Mutations in a Minibinder for a Cysteine Methyltransferase

The target was a cysteine methyltransferase from Gammaproteobacteria, or possibly one domain of it.

Target sequence: MALSLDLKRSIWQVVASIPVGRVATYGQIASMAGQPGRARWVGRLLSELPQATTLPWHRVVNASGQITNPHALIQIQRLALEGIKVNNARLSLKQHQWQP

Starting binder sequence: MSFEDYFEKALEEVVKDEEEKEQIIIDFLIAGVPQAKDPKEVSKEDMKKLLERFFKSPEGKRSERMKKLYYEVLDRLFELIKQ

Co-folded model of the target and the binder:
Amino acid sequence: MALSLDLKRSIWQVVASIPVGRVATYGQIASMAGQPGRARWVGRLLSELPQATTLPWHRVVNASGQITNPHALIQIQRLALEGIKVNNARLSLKQHQWQP
Amino acid sequence: MSFEDYFEKALEEVVKDEEEKEQIIIDFLIAGVPQAKDPKEVSKEDMKKLLERFFKSPEGKRSERMKKLYYEVLDRLFELIKQ
């Protein structure tokens, strides 16, 4: 089932708003975009982004702060440049989660 | 009609490829192009400057064909607002 452009735009806008040095969970993004409970939908939408995307997908992690996507090394490197330390593919949500 | 509504209309009129539409939407968001509720609070010249700054950034590198498409969307957007 294809997402409407309005829904995609809402999710992209929330992701684009995550500040440098902060992260959000897939569930947090879904809830803020008016789609509570749709965390897997957010993950799929982000996985479909074009390679040249400027959207900061690297700032999105799962509910436990784990990095599970196939581009984990790239994500970890980008987070490190923003001052976020990742240990064993996991970061501290207590320290780094975006609190808008 | 909101600024967002005019933008969507301009995008649909100018860009036919769905992947290119999505890329342009995202790049406008990242460039800081306003999502203002009032279209008359938006300057075409200011939006041109935001796009130029974006294209100079490492993440904003785009082909000349794609840049032309972004400016065509912008031009059409402001034509629709003026009506």

All structures and binding effects below were computed, and only experiments could confirm them.

1. The binder mutant E22I+I25E was a poorer predicted binder than the starting design, which remained the parent sequence. E22 had formed a salt bridge with target K8, and I25 had rested against target L5 and W12. Both new side chains still touched W12, I22 reached target P50, and E25 paired with target R9. These gains apparently did not repay the lost K8 bridge and hydrophobic L5 contact.

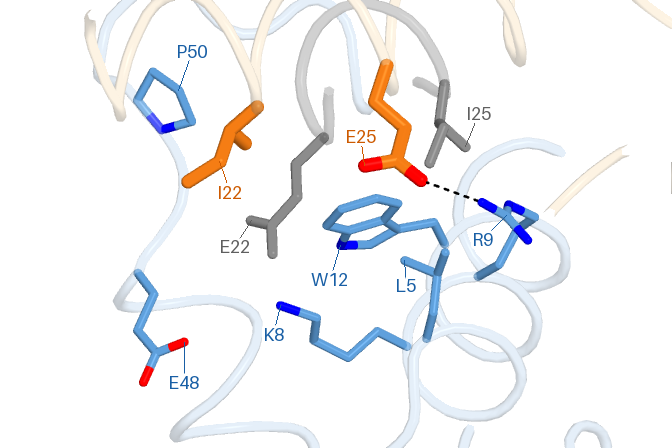
E22I and I25E near target L5, K8, R9, W12 and P50, with old side chains gray, new ones orange and target residues blue. In every panel, a dashed line is a polar contact in that particular model; the text follows the consensus of the predictions, so the two can differ.

2. With F7Y+E8Y+I26V, computed binding went down, and the model could not place the binder reliably. In helix 1, F7 had only grazed target R9, while E8 had formed a salt bridge with it. In helix 2, I26 had lain against target W12 and L55, which the shorter valine might have covered less well.

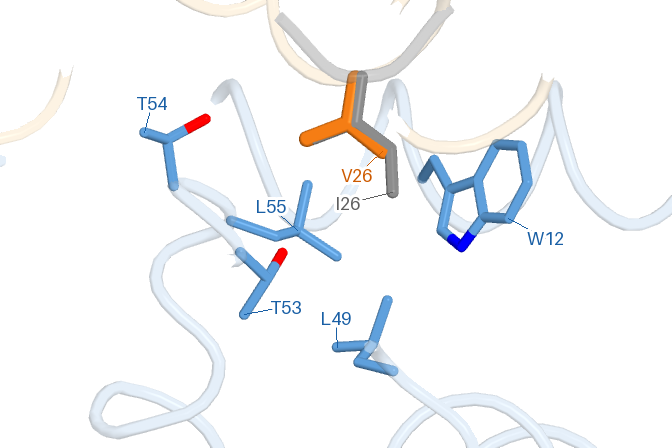
I26V beside target W12, L49, T54 and L55.

3. I30V+Q35K+E59M was predicted to bind more tightly and became the parent sequence. V30 kept the contact with target T54 but lost the one with target A16, and loop position 35 stayed clear of the target. M59 settled against T54, which E59 had hardly reached. Nonpolar contact around the threonine may have helped, although the three effects could not be separated.

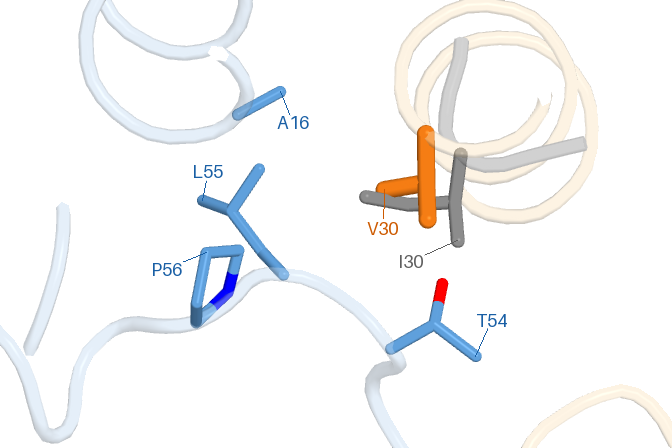
I30V beside target A16, T54 and L55.

4. L29I+M47E left computed binding about the same and was not retained. Like the leucine, I29 lay against target W12 and Q13, suggesting that either isomer could serve. Position 47, in helix 3, made no lasting contact. Elsewhere, binder R62 gained a hydrogen bond to the backbone of target A52, while binder F54 lost touch with target T54.

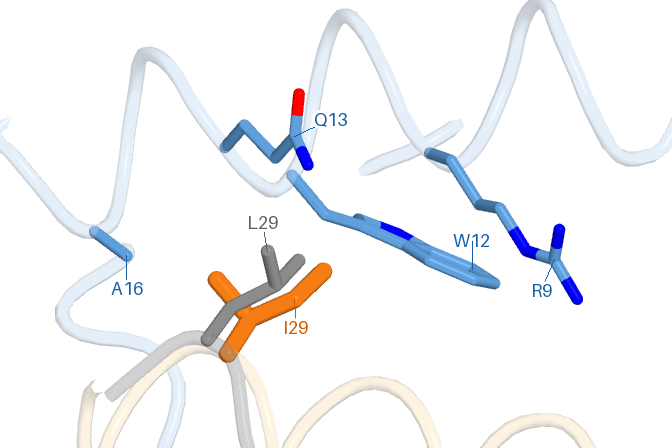
L29I beside target W12 and Q13.

5. L29Q+V30H was far less likely to bind, by the model, and yielded no dependable complex. L29 had covered target W12 and Q13, and V30 had met target T54. Making both helix 2 residues more polar probably weakened the hydrophobic face that the binder presented.

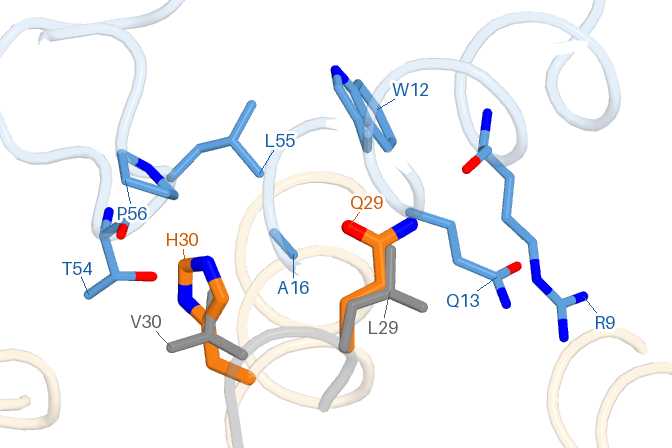
L29Q and V30H, overlaid on the parent pose, near target W12, Q13 and T54.

6. Computed binding went up with E8L+E19K, which became the parent sequence. E8 had sat close to target D6, another negative charge. L8 removed that likely repulsion and leaned against target R9, whose long side chain offers nonpolar surface. Binder E4 also regained a salt bridge with R9 that it had made in the starting design. Position 19 went from no steady contact to a faint one with target E48, making position 8 the likelier contributor.

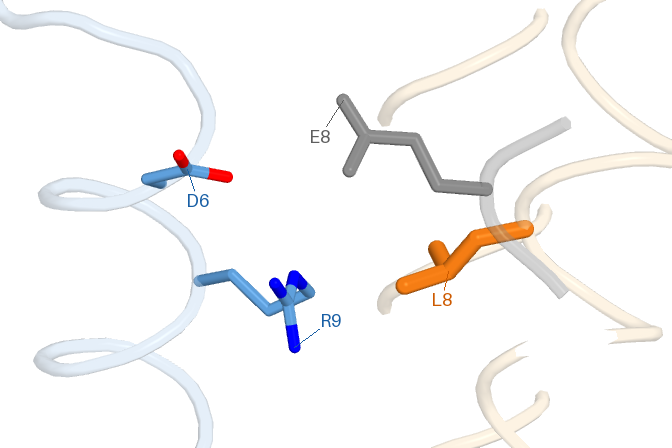
E8L beside target D6 and R9.

7. I26L+L29M was a much poorer predicted binder, with no trustworthy binding position. I26 and L29 had both touched target W12, with I26 also reaching target L55 and L29 reaching target Q13. Since both replacements were hydrophobic, the result suggested that side-chain shape mattered around the tryptophan.

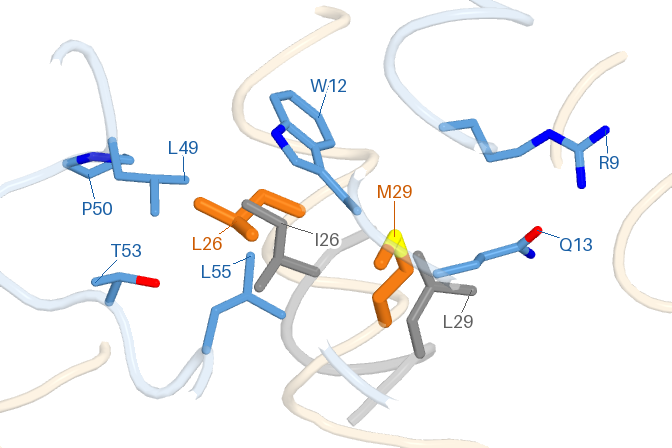
I26L and L29M near target W12, Q13 and L55.

8. E22P+I25S was predicted to bind far more weakly, and its placement was uncertain. Proline removed the carboxylate that had paired with target K8 and may have distorted helix 2. Serine, small and polar, was unlikely to replace I25, which in this parent sequence spanned target L5, R9 and W12.

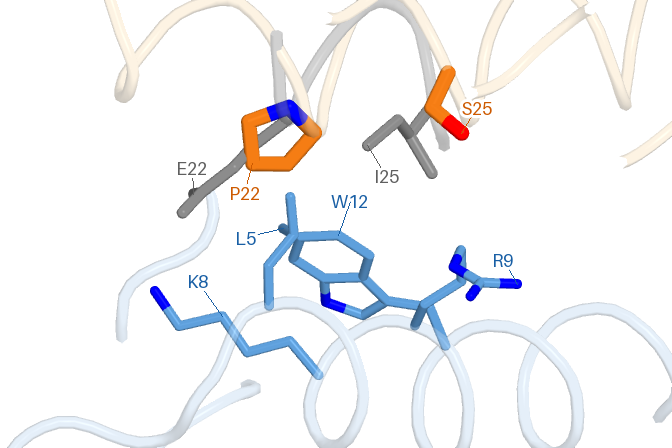
E22P and I25S, overlaid on the parent pose, near target L5, K8, R9 and W12.

9. E4Q+E12D+I25V was less likely to bind, by the model, and was set aside. Q4 touched target R9 without the former salt bridge, and D12 lost a marginal contact with target L5. V25 kept all three of the isoleucine's partners, though with one carbon fewer. Binder L8 gained contacts with target L5 and D6, while binder V30 lost one with target L55. These mixed changes identified no single cause.

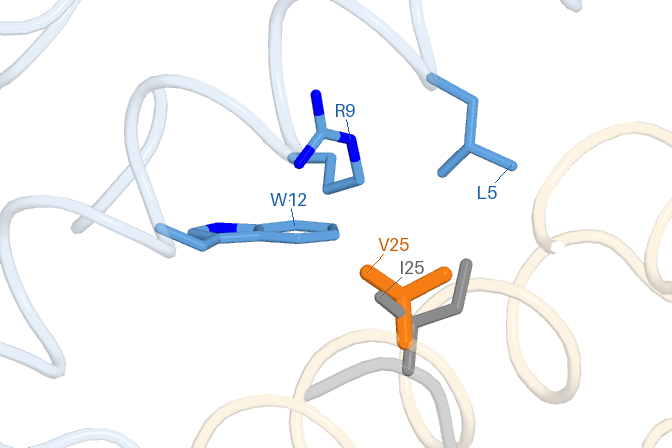
I25V beside target L5, R9 and W12.

10. E4N+P34L raised computed binding greatly and became the parent sequence. N4 rested against target R9 in place of the salt bridge, while loop position 34 made no steady contact before or after. Binder L8 now touched target D6 and binder K21 touched target L5, although V30 lost target L55. The contacts did not explain so large a gain. Removing the proline may have altered the loop, but neither mutation was tested alone.

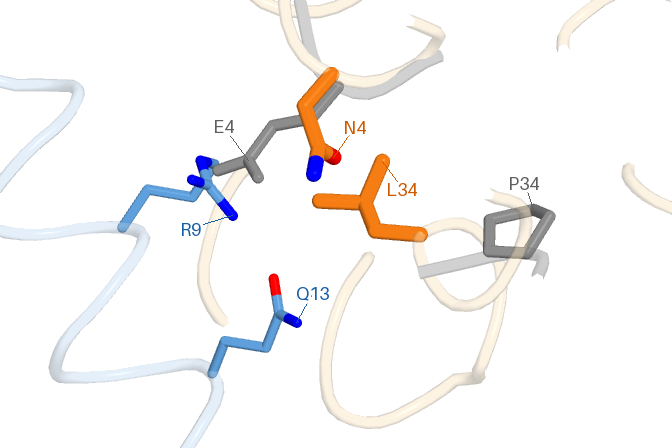
E4N and P34L, with the previous binder overlaid on the new pose, shown with target R9 and Q13.

11. N4E+I26F was far less likely to bind, by the model, which found no convincing arrangement. N4E restored a glutamate beside target R9, where earlier parent sequences had accommodated one. Suspicion therefore fell more on F26, whose rigid ring may not have fitted the isoleucine's place against target W12 and L55.

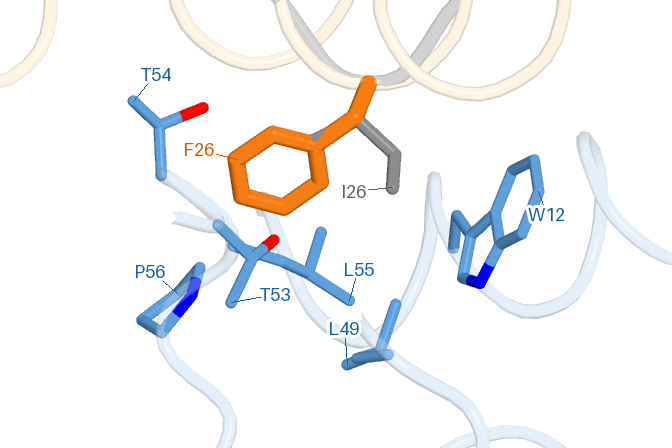
I26F, overlaid on the parent pose, near target W12, L49 and L55.

12. Computed binding fell sharply with L29Q+V30F+F54N, and the complex could not be modelled with confidence. L29 had contacted target W12 and Q13, while binder V30 and F54 had both met target T54. As in mutant 5, glutamine at position 29 accompanied a large loss, but the disturbance around T54 could also have been responsible.

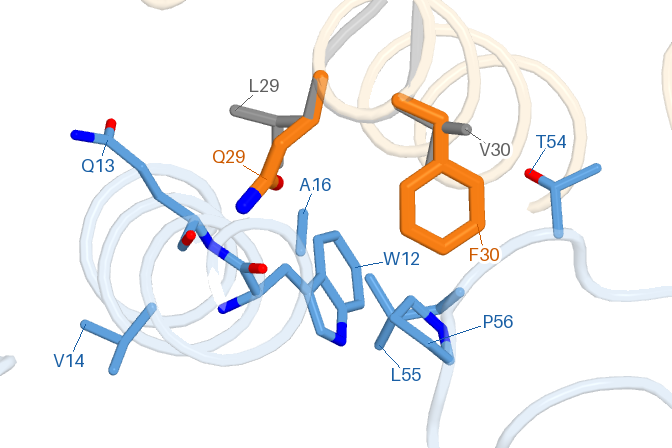
L29Q and V30F, overlaid on the parent pose, near target W12, Q13, A16 and T54.

13. E12R+I26M+R62K was predicted to bind much more weakly. M26 kept the contact with target W12 but exchanged target L55 for L49. Binder position 12 still only brushed target L5, and K62 lost the arginine's slight contact with target T54. Position 26 was the likeliest cause: valine, leucine, phenylalanine and methionine there had all appeared in poorer predicted binders, though always with other mutations.

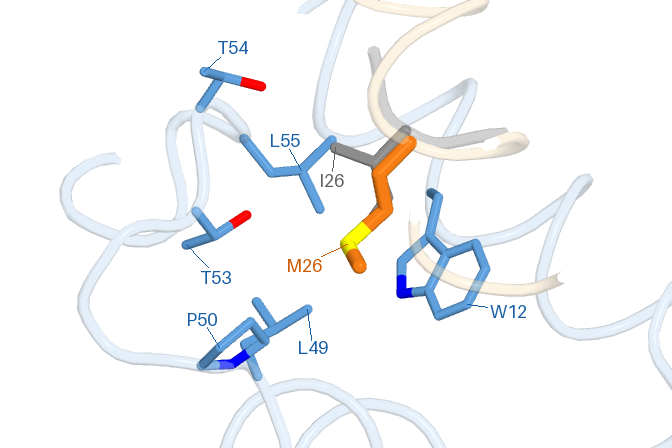
I26M beside target W12, L49 and L55.

14. I25K+P58N was a far poorer predicted binder and had no well-defined position on the target. Loop residue P58 had made no lasting contact, whereas I25 had touched target L5, R9 and W12. Lysine would have put a positive charge on this largely nonpolar patch, close to that of R9.

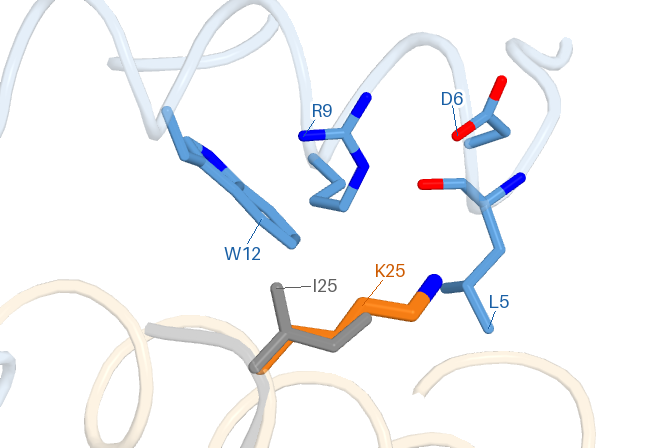
I25K, overlaid on the parent pose, near target L5, R9 and W12.

15. With N4E+I25K, computed binding went down steeply, again without a reliable complex. N4 and I25 had both touched target R9, and the chance of a renewed salt bridge from E4 evidently did not compensate. Two large losses with different accompanying mutations pointed to the shared lysine at position 25.

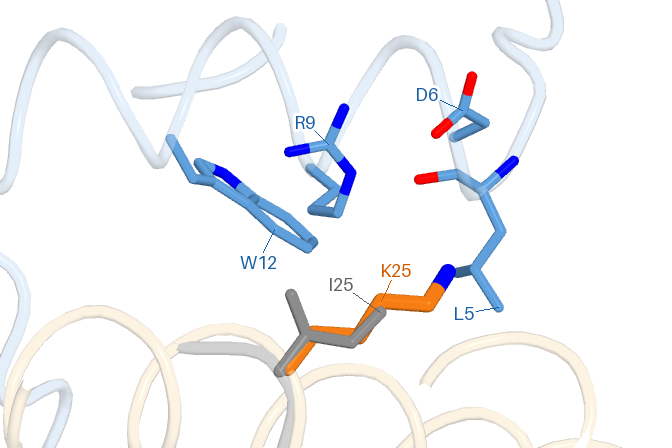
I25K, overlaid on the parent pose, near target L5, D6, R9 and W12.

16. V30I+M59K was about as likely to bind as the parent sequence, by the model, and was not adopted. I30 kept target T54 and recovered target A16. K59 gave up the methionine's contact with T54 and lay near target R78, a like charge. A gain and a loss may have cancelled, or both effects may have been small.

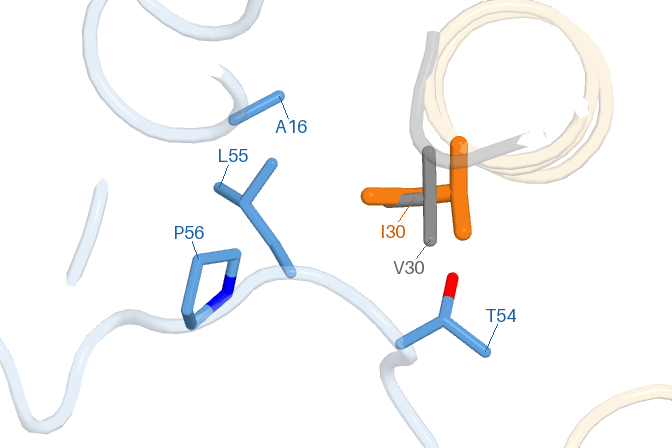
V30I beside target A16 and T54.

17. L11I+V30F+M59S was predicted to bind more weakly. F30 still met target T54, so a ring could be accommodated there, but the short S59 scarcely reached the threonine that M59 had covered. In helix 1, I11 came within grazing distance of target L5, and binder L8 gained contact with it. A poorer fit around T54 may have outweighed those additions.

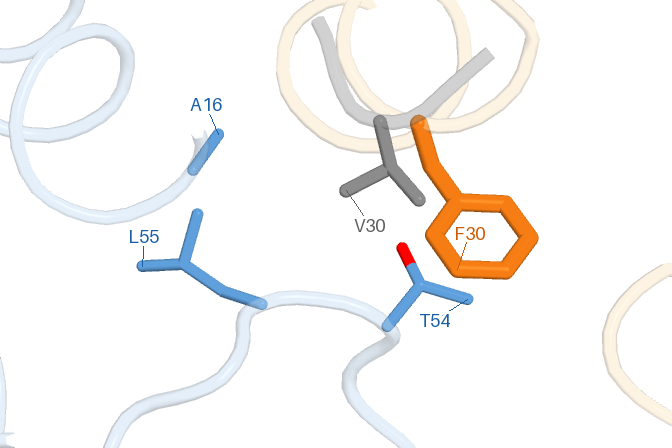
V30F beside target A16, T54 and L55.

18. K21R+D27A lowered computed binding greatly. K21 had lain against target L5, and D27 had formed a hydrogen bond with target T54, but neither replacement held a steady contact. Arginine preserved the charge without the packing, and an alanine side chain cannot form hydrogen bonds. Either loss could have accounted for the decline.

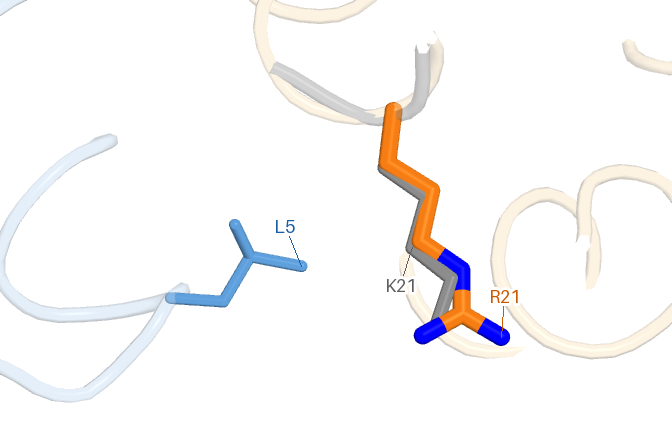
K21R beside target L5.

The best design was mutant 10, which carried E4N+E8L+E19K+I30V+P34L+Q35K+E59M relative to the start. It was a far better predicted binder than the starting design, and its interface was modelled with confidence.

Final binder sequence: MSFNDYFLKALEEVVKDEKEKEQIIIDFLVAGVLKAKDPKEVSKEDMKKLLERFFKSPMGKRSERMKKLYYEVLDRLFELIKQ

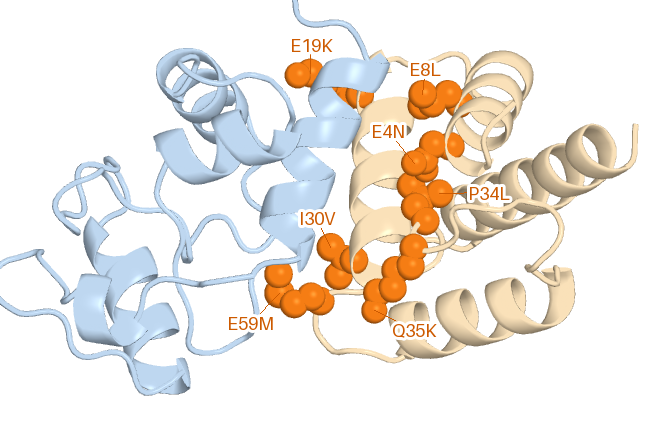
The final complex, with the target pale blue, the binder pale orange and side chains that differ from the start as orange spheres.

The predictions favored a closely fitted hydrophobic face on binder helix 2, centered on target W12. That meant isoleucine at position 25 for target L5, R9 and W12, isoleucine at 26 for W12 and L55, and leucine or isoleucine at 29 for W12 and Q13. Around this face, binder E22 supplied a negative charge for target K8, and the long K21 side chain met target L5.

At target T54, the predictions favored a hydrogen-bonding partner, binder D27, together with nonpolar neighbors: valine or isoleucine at 30, F54 and M59. Near target D6 and R9, they favored uncharged N4 and L8 in helix 1 over the original glutamates. Binder L34 accompanied the largest predicted gain without contacting the target. The changes to avoid, judging from combined mutations, were polar or charged residues at 25 and 29, smaller or differently shaped residues at 25 and 26, and removal of the side chains that paired with target K8 and T54.